Q: The target is a bacterial MPN domain-containing protein, or possibly one domain of it: MSIMRLPSGLRVGVQLVRQGKAKYGISITNPGEVLKLLVCLQKQDREHFLTIHLDSRNQILGMETVSIGSLNYSIVHPRECFKASLLLNAASMILVHNHPSGSLEPSEEDVSLTKRMIQAGRLLGIEVLDHVIISGDGYMSFKEKQMMSA

The starting design is a 90-residue minibinder: GEEDEDFDEEEAEKDQEEFRRKFREIIAKLRRIRRNKLGGGYKKLSKAFIELILKIIDLVVEVIDDNDPEKLKKLLGKLEKLAKKLAKAS

Modelled complex:
């Protein structure tokens, strides 16, 4: 089960909501911990977009794969991202996706999505803490680069 | 710039702030209801409650994508209707 959780973190949507329980000792306080949790994304040959949903103590309530293979606005959209957070009664969220190319540079679409998510989070009371890009070269954090303004 | 345009921008900002305040009140109510149901686990989320959540997110998207004062007033009306439905769901 623990092996399936790490690689199957890509399938955490509604079923983790049914469990309703944060894992003990699994919290996220910096983007390096996001990379350690999701090291499997470094080797994926397709883009994956995920949301990590956290309680008020930054413990993981669940993760949801929002998209595989496409990061356009019709699929990766606040409606799909915040659904899990509201069902889990999360306090905050982290956005994560990978670049199979190895690049850590955010696209204009990544920046635009992040801005919309921050704005929606302010209204919904679910803080978007960071957007982390993962590649074979490591990670890039919007928060570390001071790109979380919206 | 015209003074009427400046006043219209100030009124739009006030309408946006009032919408956000009312919306936060409704979200706080939603999260309190959700917390009460979580006291017994996730097993009691109804289809109607999930549909309400989705409608609230759709409304948020309309608000962040549009800053038109007339649309904000319409969205405030939709928000009040959702608040009544939320009260029934509790």
């Amino acid at each position: 089960m623990s092996i399936m959780r790490l690689p199957s973190g890509l399938r955490v949507g509604v079923q983790l909501v049914r469990q309703g329980k944060a894992k003990y000792g699994i919290s996220i306080t910096n983007p390096g911990e996001v990379l350690k949790l999701l090291v499997c994304l470094q080797k994926q040959d397709r883009e994956h977009f995920l949301t990590i949903h956290l309680d008020s103590r930054n413990q993981i309530l669940g993760m949801e794969t929002v998209s595989i293979g496409s990061l356009n606005y019709s699929i990766v959209h606040p409606r799909e991202c915040f659904k899990a957070s509201l069902l889990l009664n999360a306090a905050s969220m982290i956005l994560v996706h990978n670049h199979p190319s190895g690049s850590l540079e955010p696209s204009e679409e990544d920046v635009s999505l992040t801005k919309r998510m921050i704005q929606a989070g302010r209204l919904l009371g679910i803080e978007v803490l960071d957007h982390v890009i993962i590649s074979g070269d490591g990670y890039m954090s919007f928060k570390e680069k001071q790109m979380m303004s919206a | 710039g015209e003074e009427d345009e400046d006043f219209d921008e100030e009124e739009a900002e006030k309408d946006q702030e009032e919408f956000r305040r009312k919306f936060r009140e409704i979200i706080a109510k939603l999260r309190r209801i959700r917390r009460n149901k979580l006291g017994g686990g996730y097993k009691k989320l109804s289809k109607a409650f999930i549909e309400l959540i989705l409608k609230i997110i759709d409304l948020v998207v309309e608000v962040i994508d549009d800053n038109d004062p007339e649309k904000l007033k319409k969205l405030l009306g939709k928000l009040e209707k959702l608040a009544k439905k939320l009260a029934k769901a509790s």

How does it sit on the target?

A: Every structure and binding outcome here comes from prediction, and none from measurement. The binder lays two helices against a mostly helical surface. From helix 1, R20 and F23 rest on the target's L123, and I27 on its L124, while R31 and R34 hydrogen-bond to the target backbone at A90 and L87, respectively.

Helix 2 supplies a nonpolar stripe. I53, L54 and I57 together cover the target's R79, F82, K83 and L86, and V60, V61 and I64 extend that stripe over target residues including P78 and A120. Alongside, D58 and D65 form salt bridges with the target's R79 and R116. This is the first working design, and each variant is compared with the working design it comes from.

Q: What happens with Y42K and L54D?

A: The variant is a far poorer predicted binder. Originally, Y42 in a binder loop touches the target's R18, and L54 lies against its R79 and K83. Afterwards the binder cannot be placed reliably. Aspartate might seem suited to those basic neighbors, but leucine probably serves by covering their hydrocarbon stems. Either replacement could be responsible.

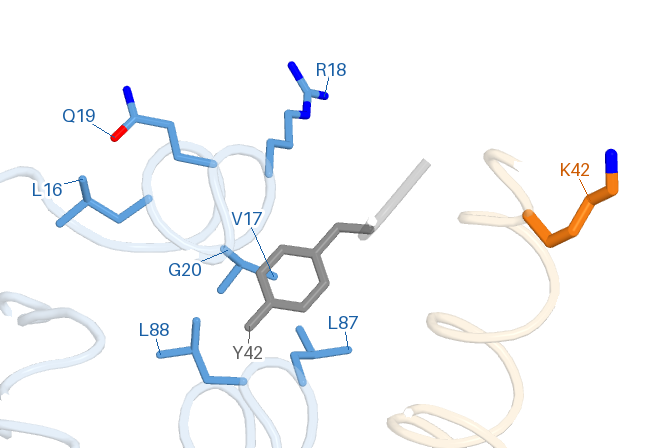
Y42K laid onto the earlier pose near target R18 and L87, with the old side chain gray, the new one orange and target residues blue. In every panel, a dashed line is a polar contact in that particular model; only those that persist from model to model count as bonds in the text.

Q: And I57E with V60I?

A: These are predicted to impair binding severely, leaving no dependable pose. I57 normally sits among the target's R79, F82 and L86, and V60 against its A120, L123 and L124. Burying a charge at 57 is plausibly costly, though extra bulk at 60 may contribute.

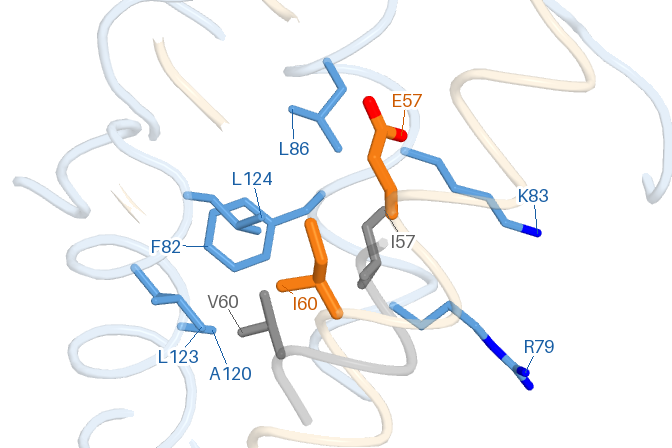
I57E and V60I among target F82, L86, L123 and L124.

Q: What does V60A do?

A: It is predicted to improve binding. Alanine gives up the target's A120 but keeps its L123 and L124, and the binder's I57 now reaches L124 too. A smaller side chain may let helix 2 settle more snugly. V60A enters the working design.

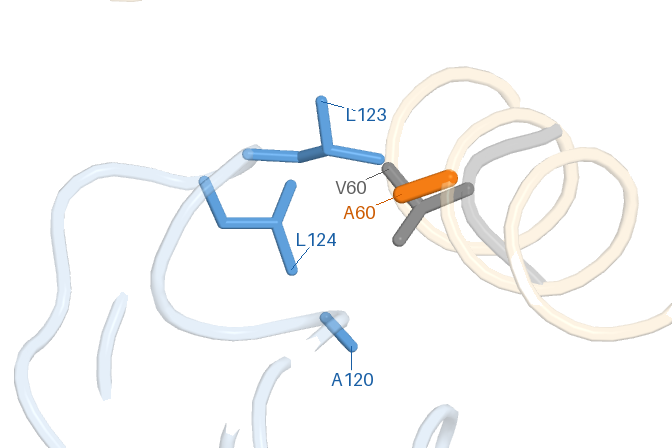
V60A beside target A120, L123 and L124.

Q: How about R35H and A60T?

A: That gives a poorer predicted binder. Position 35, on helix 1, only grazes the target's N89 either way. Threonine regains the target's A120, while I57 loses the target's L124, restoring the pattern seen with valine. Both side chains branch near the backbone, which may prop the helix away, although the two replacements are not separated.

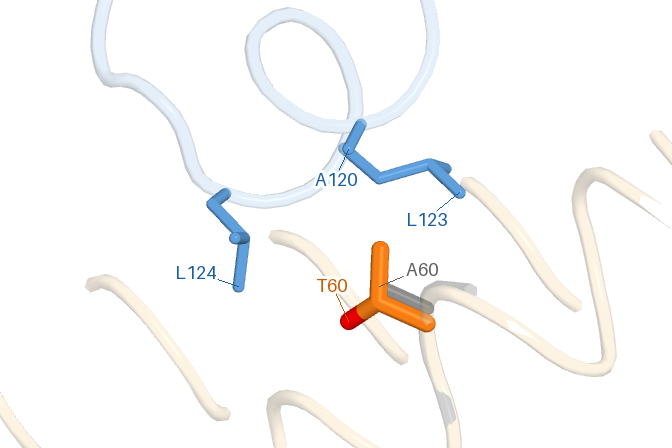
A60T facing target A120, L123 and L124.

Q: What comes of I27W?

A: A much poorer predicted binder. Tryptophan keeps isoleucine's contact with the target's L124, adds a hydrogen bond to that residue's backbone and reaches the target's L86. However, the binder's I57 loses the target's K83 and L124. The large ring may gain its contacts at the expense of the neighboring helix.

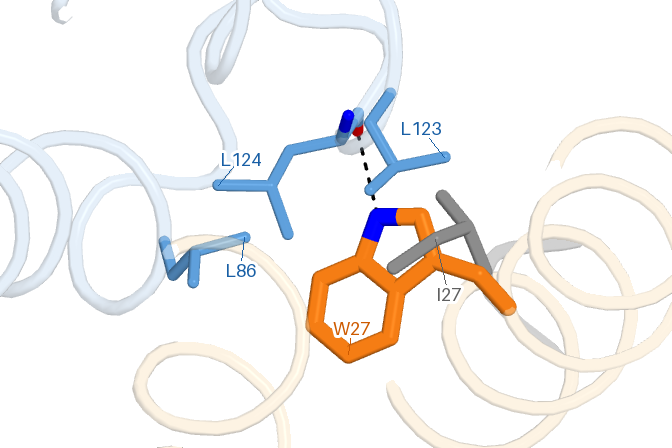
I27W with target L86, L123 and L124.

Q: And R34W together with I50M?

A: Predicted binding is about unchanged. Position 34 trades its hydrogen bond to the target's L87 backbone and its contact with N89 for packing against the target's L86 and L87. On helix 2, methionine lies against the target's K83 and L87, where I50 only brushes L87. New packing may offset the lost bond. Neither replacement is kept.

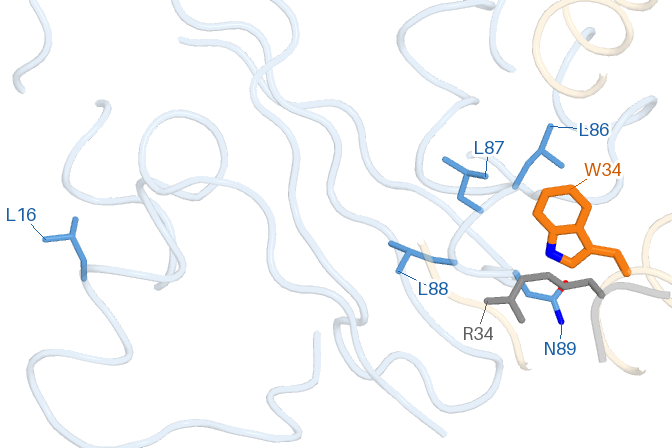
R34W near target L86, L87 and N89.

Q: What about Y42N?

A: It makes a comparable predicted binder and is not adopted. In the working design the loop tyrosine leans on the target's L16, whereas asparagine finds no lasting partner. That suggests the ring contributes little.

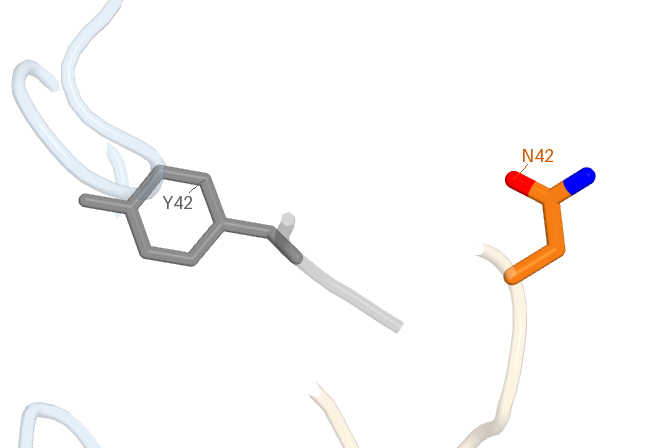
Y42N with the old binder laid onto the new pose and no target residue close enough to draw.

Q: How does R35K fare?

A: It leaves predicted binding much as it is, so R35 stays. Lysine loses arginine's faint touch on the target's N89, and the binder's D58 no longer packs against the target's R79. Neither loss appears to matter much.

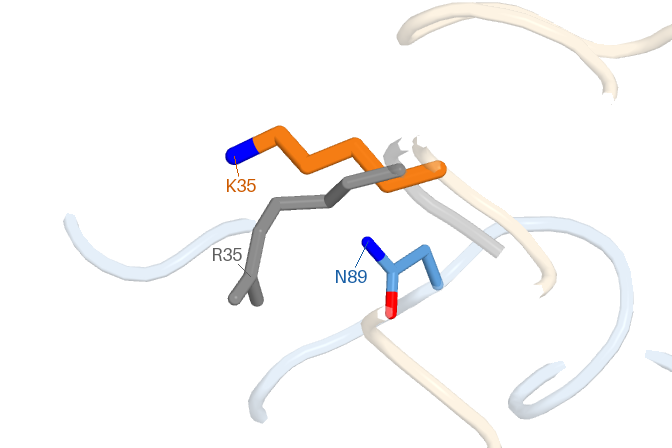
R35K beside target N89.

Q: What do L30I and D65R do?

A: Together they are predicted to impair binding. L30 on helix 1 touches the target's L86, which isoleucine fails to hold. Reversing the charge at 65 removes the salt bridge to the target's R116 and may repel it. The binder's V61 also loses the target's H77. Lost packing and lost charge pairing could both contribute.

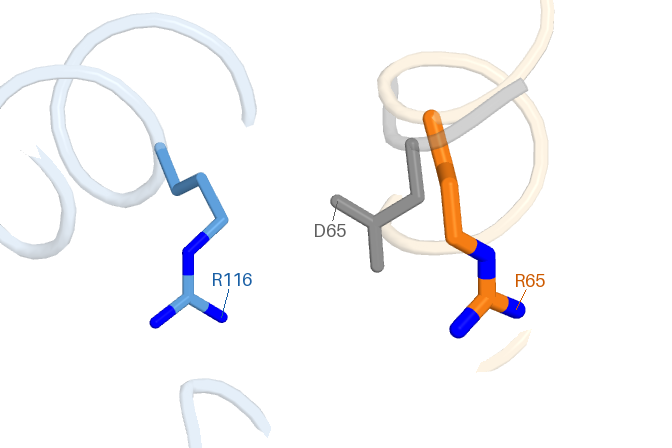
D65R beside target R116.

Q: And I56A with I57H?

A: The result is a far poorer predicted binder. Alanine drops I56's light touch on the target's L124. Histidine keeps the target's R79, K83 and L86 and hydrogen-bonds to the R79 backbone, but loses F82 and L124. The binder shifts, and its I27 also parts from L124. A polar ring probably fits this greasy center badly, though I56A may share the blame.

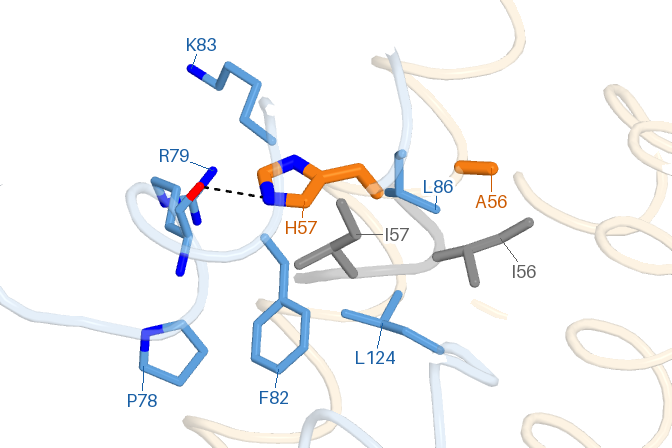
I57H and I56A near target R79, F82, L86 and L124.

Q: What is the effect of V61H?

A: It is predicted to impair binding. Valine touches the target's H77 and P78, while histidine retains only P78. This spot on helix 2 may prefer an aliphatic side chain to a flat, polar ring.

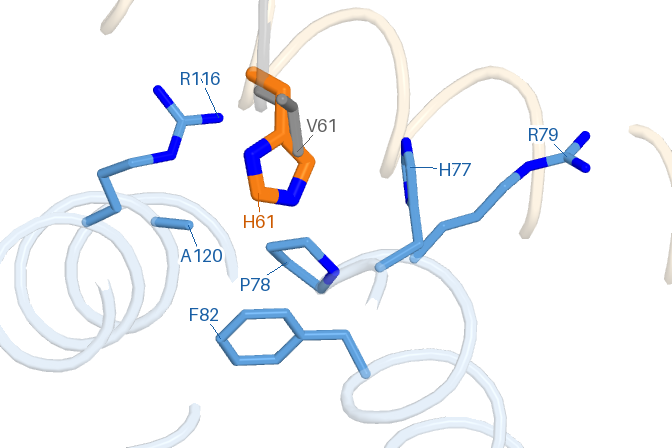
V61H near target H77, P78 and R79.

Q: What about Y42A and V61L?

A: This variant is a better predicted binder, and both replacements join the working design. Alanine lets go of the target's L16. Leucine keeps the target's P78 and exchanges H77 for R79, while the binder's R20 picks up the target's L123. Since losing the tyrosine matters little in Y42N, leucine's longer nonpolar reach is a plausible explanation, but no variant isolates it.

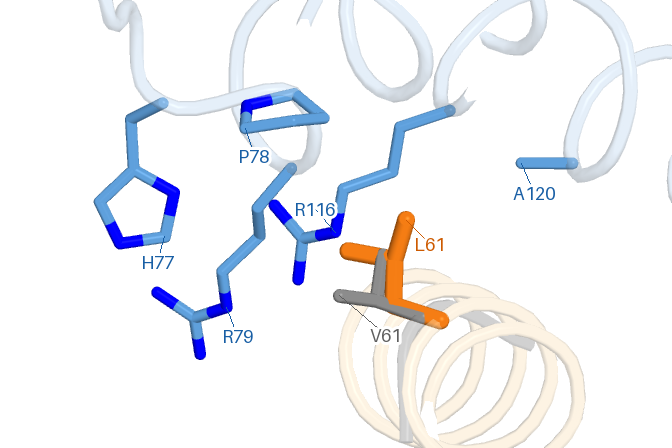
V61L near target H77, P78 and R79.

Q: How do R31K and R35M turn out?

A: They make a poorer predicted binder. In the working design R31 hydrogen-bonds to the target's N89 and to its backbone at A90 and G125. Lysine merely skims N89 and G125. M35 grazes the target's N89, where R35 has no stable contact, and R34 gains packing on the target's L87 and L88. Charge alone seems insufficient at 31, perhaps because arginine's broad head can bridge several acceptors, although R35M is a confounding change.

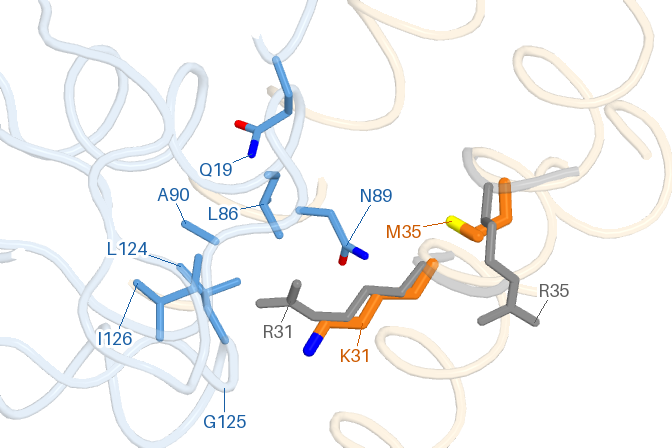
R31K and R35M near target N89, A90 and G125.

Q: And R35N with V63S?

A: The pair is predicted to improve binding and is carried forward. Asparagine brushes the target's N89, which R35 does not hold. Serine on helix 2 only skims the target's L123, where valine packs against it, and the binder's L30 loses the target's L86. These contacts do not explain the gain, and neither replacement can be credited alone.

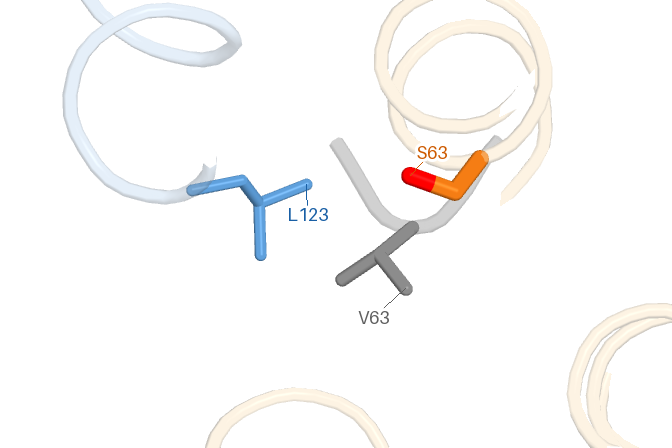
V63S beside target L123.

Q: What happens with I27V?

A: It is predicted to impair binding greatly. Valine still rests on the target's L124, and the binder's L61 even gains the target's R116, so the contacts offer no clear cause. With both tryptophan and valine faring badly, position 27 appears to need a close match of size and shape.

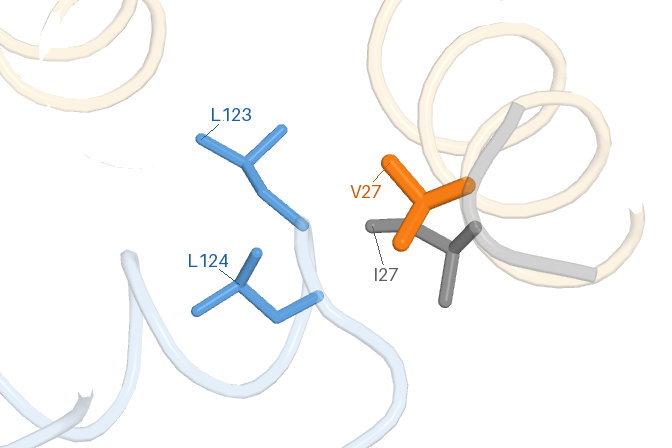
I27V facing target L123 and L124.

Q: And I27Y combined with L45F?

A: That is a much poorer predicted binder, with no trustworthy pose from which to read new contacts. Beforehand, I27 sits on the target's L124, and the loop residue L45 just reaches the target's L87. An aromatic ring at 27 may crowd the interface, as tryptophan seems to, but the phenylalanine could also matter.

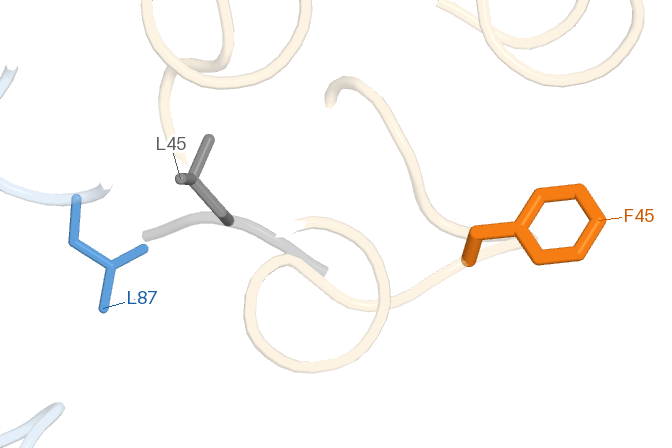
L45F laid onto the earlier pose beside target L87.

Q: What about R34L and I56E?

A: They are predicted to impair binding sharply, and the binder's placement becomes uncertain. A leucine side chain cannot make R34's hydrogen bond to the target's L87 backbone, and glutamate puts a charge where I56 borders the target's L124. Since the variant containing R34W tolerates losing that bond, the charge is a reasonable suspect, though leucine may also lack tryptophan's compensating packing.

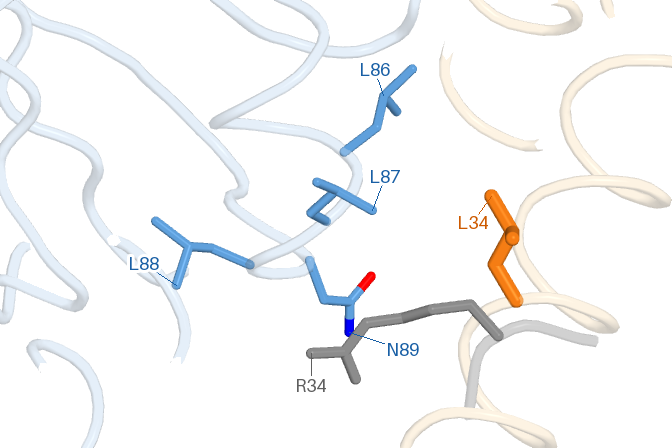
R34L laid onto the earlier pose near target L87 and N89.

Q: How does R31L with I53M compare?

A: It is a poorer predicted binder. Leucine exchanges R31's hydrogen bonds for a glancing touch on the target's L86. Methionine keeps I53's contact with L86 and adds the target's L87, but the binder moves and R34 loses its backbone bond. This fits R31 acting as an anchor, without ruling out an effect of methionine.

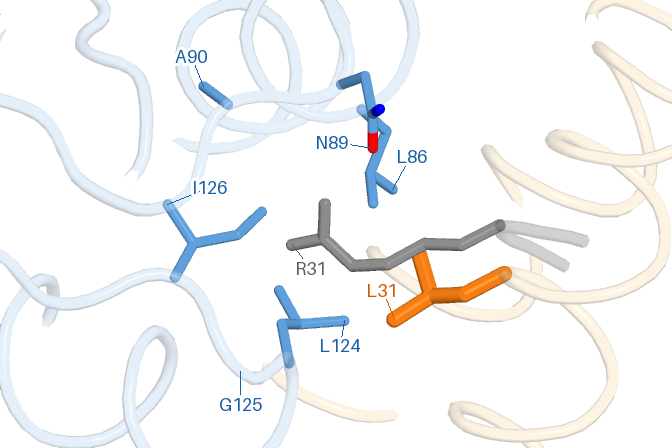
R31L near target L86, N89, A90 and G125.

Q: And R32A with L38I?

A: Predicted binding stays about level, and the working design is unchanged. Neither helix 1 position holds a lasting target contact before or after, which probably explains the tolerance.

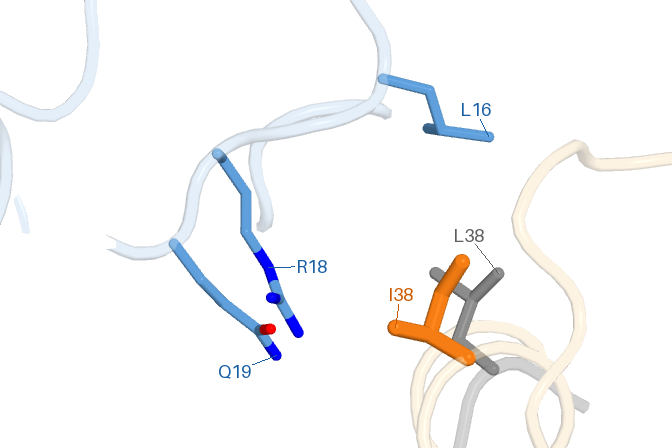
L38I with target L16, R18 and Q19.

Q: Which design comes out best overall?

A: The working design carrying R35N, Y42A, V60A, V61L and V63S. It is a far better predicted binder than the start, with a confidently modelled interface: GEEDEDFDEEEAEKDQEEFRRKFREIIAKLRRIRNNKLGGGAKKLSKAFIELILKIIDLALESIDDNDPEKLKKLLGKLEKLAKKLAKAS

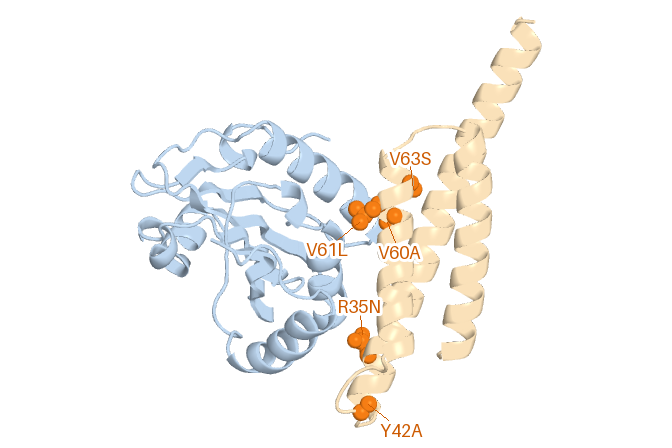
The whole final complex, with the target pale blue, the binder pale orange and side chains that differ from the start as orange spheres.

Q: So what does this target want from a binder?

A: The predictions favor closely fitted nonpolar side chains over the target's F82, L86, L123 and L124. On the binder, that means isoleucine at 27 and 57, supported by F23, I53, L54 and I64. Position 60 does best small, as alanine, and 61 appears to suit an aliphatic residue such as leucine, facing the target's P78 and R79.

Around that core, the favored designs keep R31 hydrogen-bonded to the target's loops, and the acidic D58 and D65 paired with the target's R79 and R116. R34 adds a backbone bond, though packing may substitute for it. Binder positions 32, 35, 38 and 42 seem more forgiving, and 63 can be serine.

The predictions disfavor enlarging or shrinking I27 and placing histidine at 61. With less certainty, because those replacements come in pairs, they also argue against charged or polar residues at 54, 56 and 57, losing arginine at 31 and reversing the charge at 65. Extra contacts from a bulky side chain are best avoided when they cost its neighbors their fit.